The starting design is a 91-residue minibinder that lays its first helix across the target, an alpha-glucosidase C-terminal domain-containing protein, with support from its second helix and a loop.

Target sequence: NVEKEIADGKIFPYYQKLIQLRKEMPLISDGSYKGILLDDKEVYAYVREKDGQRLLVLNHFYGTDYTLTLPEEYVDEAAEVVIGNYETACLQKEMTLRPYETVAFLLK

Starting binder: GLSEAEEQRLIRMRKRGNWLIGTIVFLLADASEEAEEAGDEEEEARLRRLYDRFEATYNRFQSFLENRDDDLEEAQEILDEFEEIRKELEN

Backbone model:
Amino acid sequence: NVEKEIADGKIFPYYQKLIQLRKEMPLISDGSYKGILLDDKEVYAYVREKDGQRLLVLNHFYGTDYTLTLPEEYVDEAAEVVIGNYETACLQKEMTLRPYETVAFLLK
Amino acid sequence: GLSEAEEQRLIRMRKRGNWLIGTIVFLLADASEEAEEAGDEEEEARLRRLYDRFEATYNRFQSFLENRDDDLEEAQEILDEFEEIRKELEN
């Protein structure tokens, strides 16, 4: 049922929102791409940049809490969450990503 | 278990899979919108078949991650299918 569709449901609805939002925010699909945290075993992360705006995306693969240290250049407590599968998130130096958390921040 | 080099390869493969998923969903959405606007029923049918293949591979990949699977051959098969789907979308 709904509660047992956690992985597929959380990830799939996230991509549906991303598809819809790409029409309003070309940065999401058309921006340049730079992978970050390349050695991290649990997180897929990247930055897209277009016209001076930067989008930072963090994707946590697993179903546990996971704490990472964000590179100082991407720490931005004023960053706006544009998409996320949890209600709130903050882009700070010591981040704990929740189970399967996927979140995109528009950097200031 | 896996060697250090094999573990690093597996880490890169997991990240590549996620990149491919994001890339393919945008390609499918763009192509689907274009086909609908053109009234191209043949292309819409082709895209529906590609979406079905993508969804199956996506589920296979998510199971691979959730099970913390370290089978490099299985990972490669999943990535190869994602790449074939992407290739068909890009012509």

Binder K15 hydrogen-bonds to the target backbone around L37, binder V25 and F26 rest on target helices, and binder D30 and E33 form salt bridges with target R22. All structures and binding outcomes here are predicted, and none is measured. Each variant is compared with the baseline, the best design so far.

## Variant 1

Problem: What does G22→E do to the binder?

Solution: Predicted binding is stronger, and this becomes the baseline. Glycine, in the first helix, only grazes target Y15. Glutamate reaches target L18, packs against and hydrogen-bonds to target Y46, and forms a salt bridge with target R48. It probably fills unused space with suitable polar chemistry.

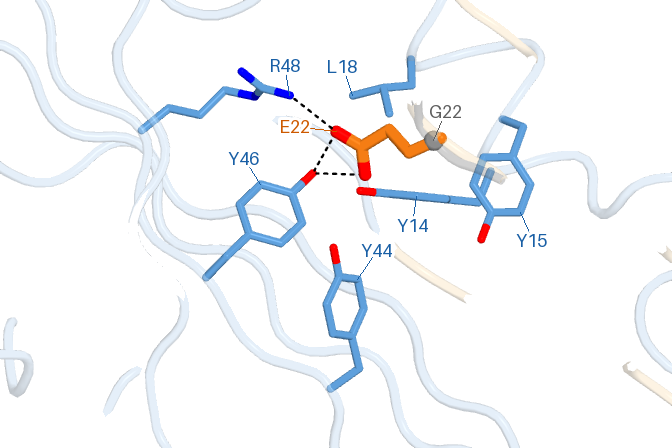
G22→E, with the old residue gray, the new one orange, and target residues including L18, Y46 and R48 blue. In every panel, a dashed line is a polar contact in that particular model; some don't hold up in repeat predictions, and the text doesn't count them.

## Variant 2

Problem: How does E22→I + D30→N fare?

Solution: The pair weakens predicted binding. Isoleucine still touches target Y46 but loses the hydrogen bond, along with the contacts to target L18 and R48. Farther along the helix, asparagine reduces the salt bridge with target R22 to a hydrogen bond. Either change could be responsible.

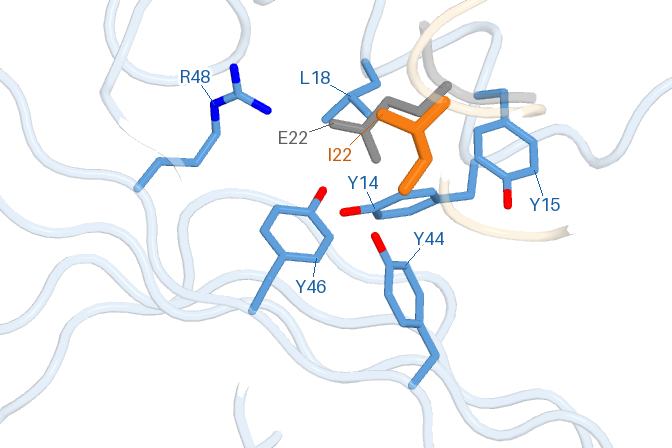
E22→I beside target L18, Y46 and R48.

## Variant 3

Problem: What follows from E22→R + R68→M?

Solution: Predicted binding is far weaker. The binder cannot be placed reliably, so its new contacts are unknown. Arginine might repel target R48, and methionine replaces a loop residue that rested on target Y62, but their effects cannot be separated.

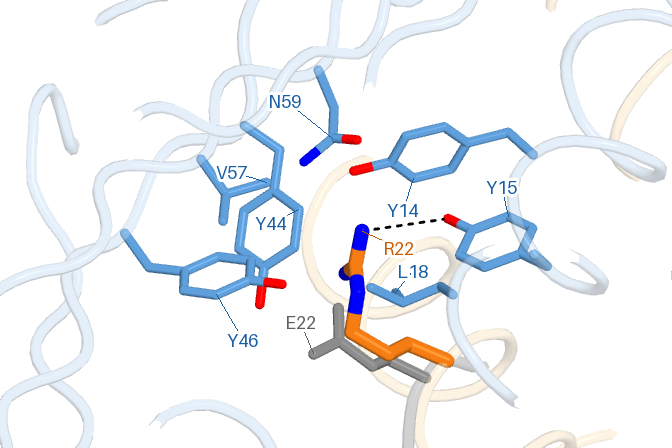
E22→R with target L18, Y44 and Y46.

## Variant 4

Problem: What is the effect of E22→Q?

Solution: It gives weaker predicted binding. Glutamine, similar in size but neutral, keeps the hydrogen bond to target Y46 while losing target L18 and the salt bridge to target R48. This suggests that glutamate's charge matters.

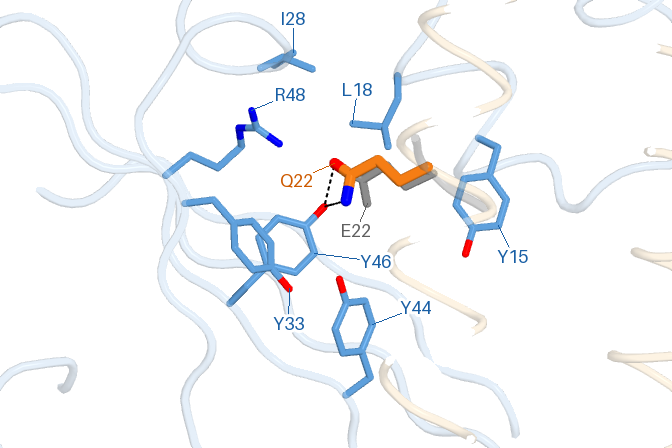
E22→Q near target L18, Y46 and R48.

## Variant 5

Problem: How does E22→D + F26→M compare with the baseline?

Solution: Binding is predicted to be weaker. Aspartate hydrogen-bonds to target Y44 instead of reaching target L18, Y46 and R48. Methionine keeps phenylalanine's partners, target L18, R22 and I28. The acid's shorter reach is a plausible cause, though methionine may contribute.

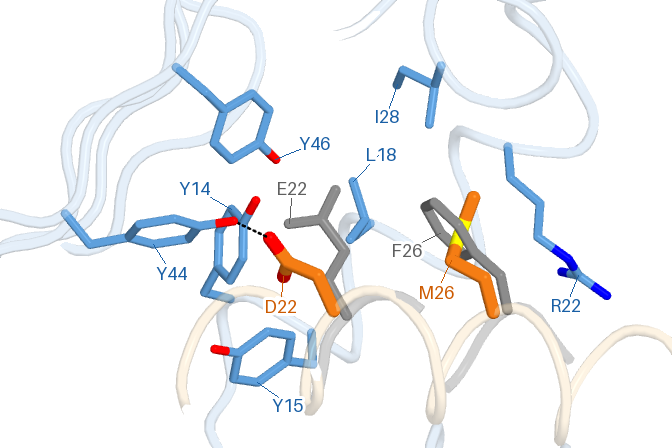
E22→D + F26→M among target L18, R22, Y44 and Y46.

## Variant 6

Problem: What happens with N18→F + F26→Y?

Solution: Predicted binding grows stronger, and both first-helix changes carry forward. Binder F18 retains target Y44 and F61 and adds target N59, placing a ring in an aromatic patch that may suit it. Binder Y26 stays on target L18 and R22 but leaves I28. Neither change can take sole credit.

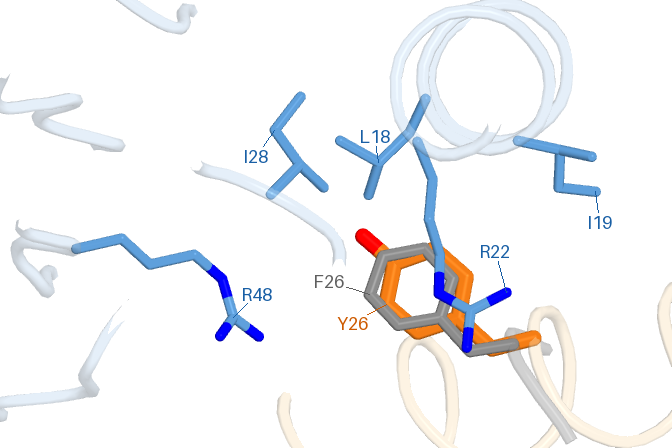
F26→Y beside target L18, R22 and I28.

## Variant 7

Problem: Where does W19→F + L28→F leave the design?

Solution: Predicted binding is about the same, so the baseline stands. Both sites lie in the first helix. Binder F19 rests on target Y33 as tryptophan did, while binder F28 keeps target V2 and adds I6, without evident net benefit.

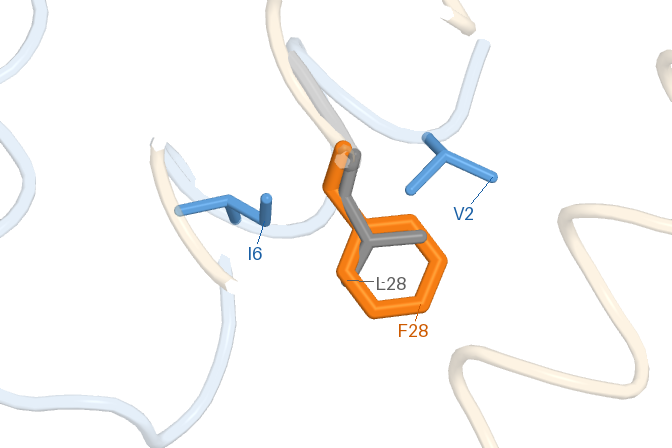
L28→F next to target V2 and I6.

## Variant 8

Problem: What does R14→K do?

Solution: Stronger predicted binding brings it into the baseline. Lysine, in the first helix, preserves the positive charge, the packing on target F61 and the hydrogen bond to target Y62, but loses arginine's packing on that tyrosine. These contacts do not explain the gain.

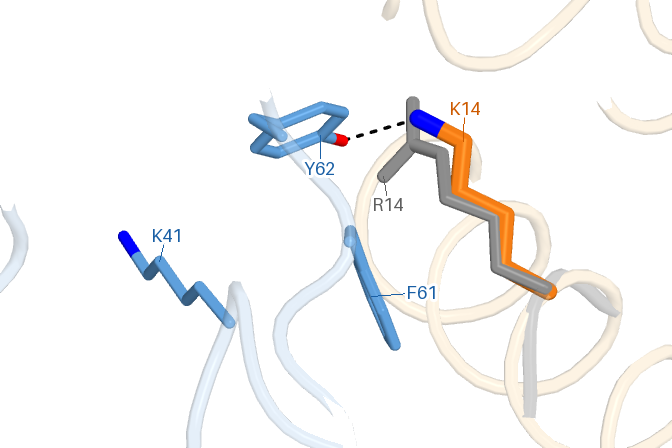
R14→K with target K41, F61 and Y62.

## Variant 9

Problem: How does Y51→R + Y58→F turn out?

Solution: Predicted binding is weaker. In the second helix, binder Y51 covered target V2, E5 and I6, whereas arginine finds no lasting partner. Binder F58 keeps target I11 and gains I6, but loses the packing and backbone hydrogen bond at target F12. Either tyrosine may matter.

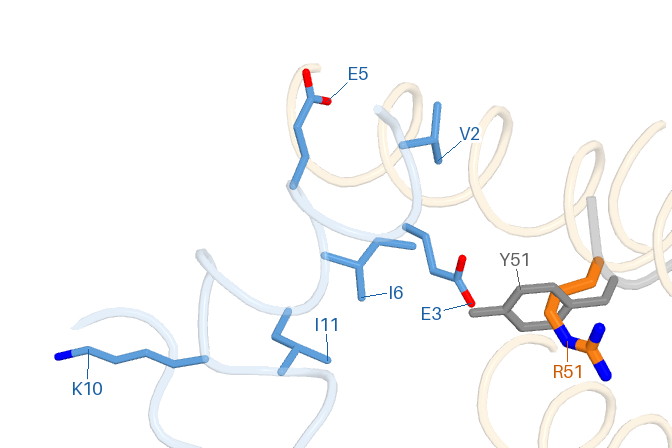
Y51→R near target V2, E5 and I6.

## Variant 10

Problem: What comes of W19→V + E55→Q?

Solution: The result is weaker predicted binding. The small valine touches target Y44 instead of Y33. In the second helix, glutamate only brushed target K10 and I11; glutamine hydrogen-bonds to the K10 backbone, but binder Y58 loses its bond to target F12. The losses may outweigh the gains.

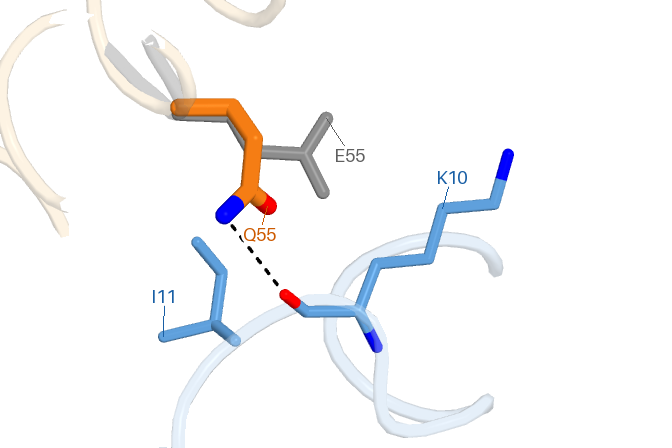
E55→Q beside target K10 and I11.

## Variant 11

Problem: How does the design respond to R68→G?

Solution: Predicted binding becomes much weaker. The loop arginine lay against target Y62 and hydrogen-bonded to target T64. Glycine has no side chain to do either, and may also loosen the loop.

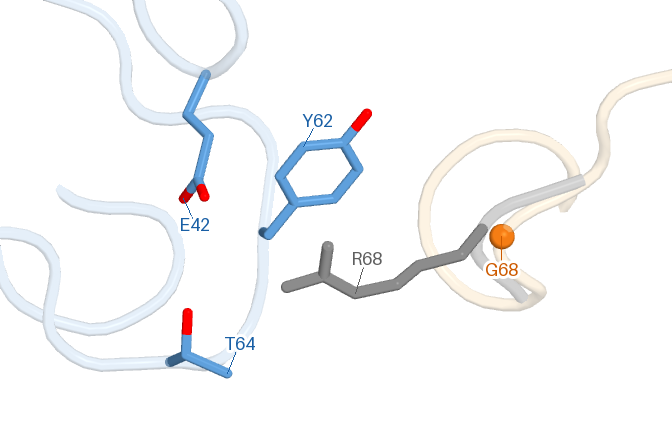
R68→G with target E42, Y62 and T64.

## Variant 12

Problem: What is the outcome of Y26→W + Y58→F?

Solution: Together they make predicted binding weaker. Tryptophan adds target I28 and S29, and phenylalanine adds target Y15. However, binder F58 lacks the hydroxyl that bonded to the backbone of target F12, and binder L28 leaves target V2. Broader packing apparently fails to compensate.

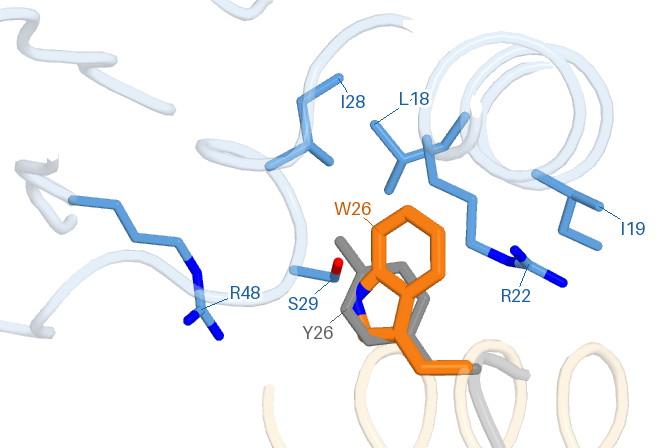
Y26→W among target L18, R22, I28 and S29.

## Variant 13

Problem: How does R68→F fare?

Solution: Predicted binding is weaker. The ring makes no consistent target contact, so the interactions with target Y62 and T64 disappear. Bulk alone seems a poor substitute for arginine's long reach and hydrogen-bonding tip.

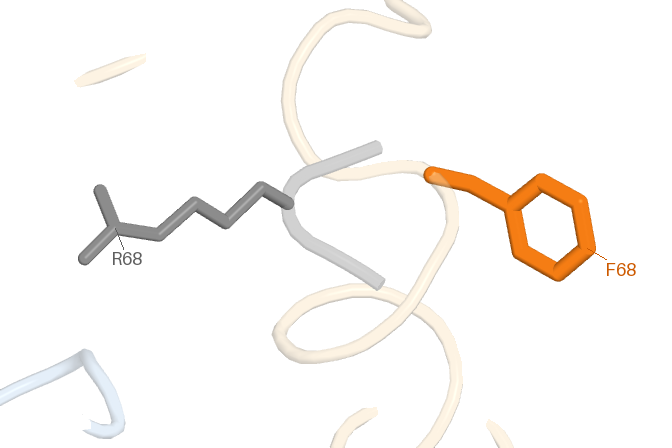
R68→F, with the old binder overlaid on the new pose and no target residue near enough to draw.

## Variant 14

Problem: What happens with Q8→M?

Solution: Predicted binding is essentially unchanged, and glutamine stays. Either side chain, early in the first helix, only skims target K41, probably leaving little for a hydrophobic residue to bury.

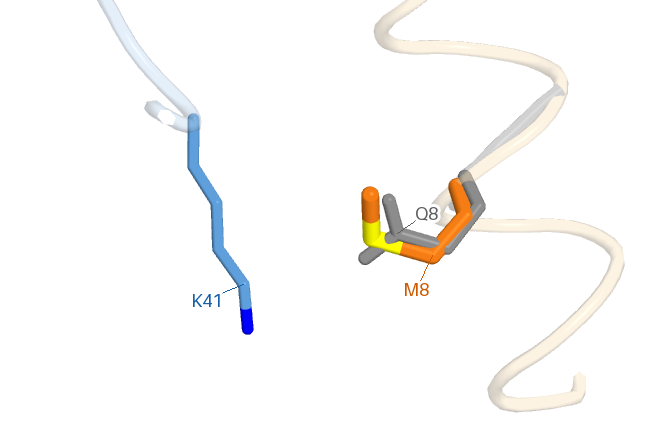
Q8→M near target K41.

## Variant 15

Problem: What follows from E22→W?

Solution: Far weaker binding is predicted. Tryptophan keeps target L18 and reaches target I28, V57 and I83, but loses Y46. Binder K15 and R68 also lose hydrogen bonds to target L37 and T64, respectively, suggesting that the large ring shifts the binder's seating.

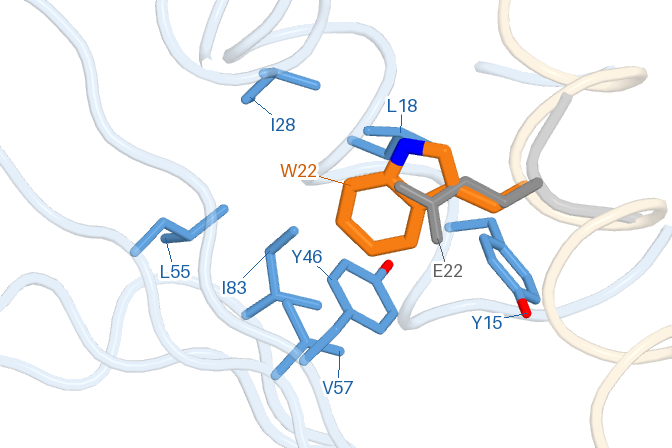
E22→W among target L18, Y46, V57 and I83.

## Variant 16

Problem: What is the effect of Y26→E?

Solution: Predicted binding holds about level, and tyrosine stays. Glutamate gives up target L18 but still lies against target R22, now with a salt bridge. Charge pairing may offset the lost packing.

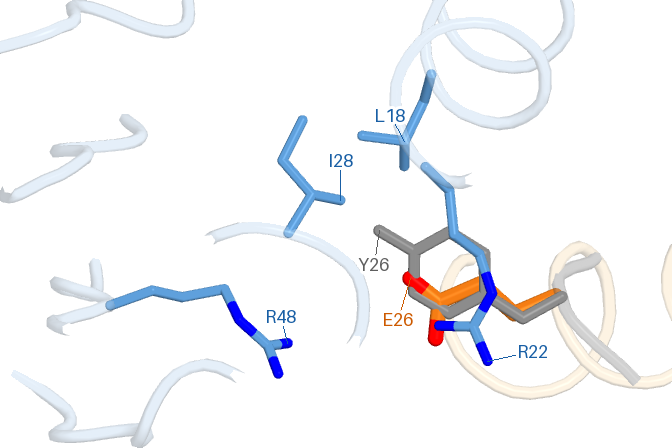
Y26→E beside target L18 and R22.

## What the target wants

The best design is variant 8, carrying R14→K + N18→F + G22→E + F26→Y, with far stronger predicted binding than the start.

Final binder: GLSEAEEQRLIRMKKRGFWLIETIVYLLADASEEAEEAGDEEEEARLRRLYDRFEATYNRFQSFLENRDDDLEEAQEILDEFEEIRKELEN

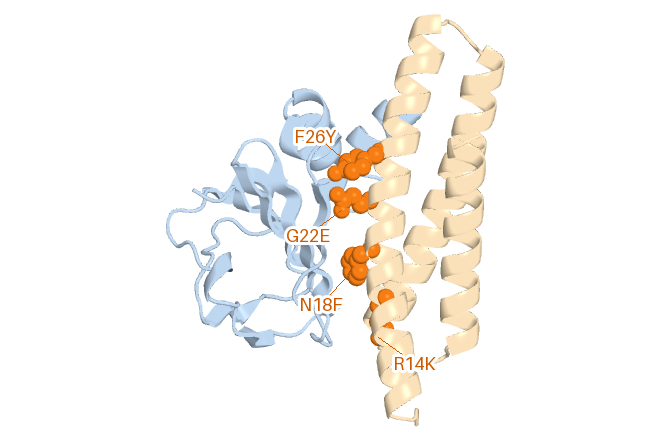
The final complex, with the target pale blue, the binder pale orange and side chains that differ from the start as orange spheres.

The predictions most clearly favor glutamate at binder position 22, against target L18 and Y46, although its salt bridge to target R48 is absent from the final model. They also favor arginine at 68, against target Y62 and T64, and lysine over arginine at 14. Binder F18 and Y26 are favored as a pair, though position 26 also accepts glutamate.

Binder K15 on the target backbone and D30 on target R22 support the modelled interface, as do an aromatic residue at binder position 19 and tyrosines at 51 and 58, though none is changed alone. The predictions favor avoiding neutral, shorter, positive or bulky replacements at binder position 22, glycine or phenylalanine at 68, and extra packing that comes at the cost of these hydrogen bonds.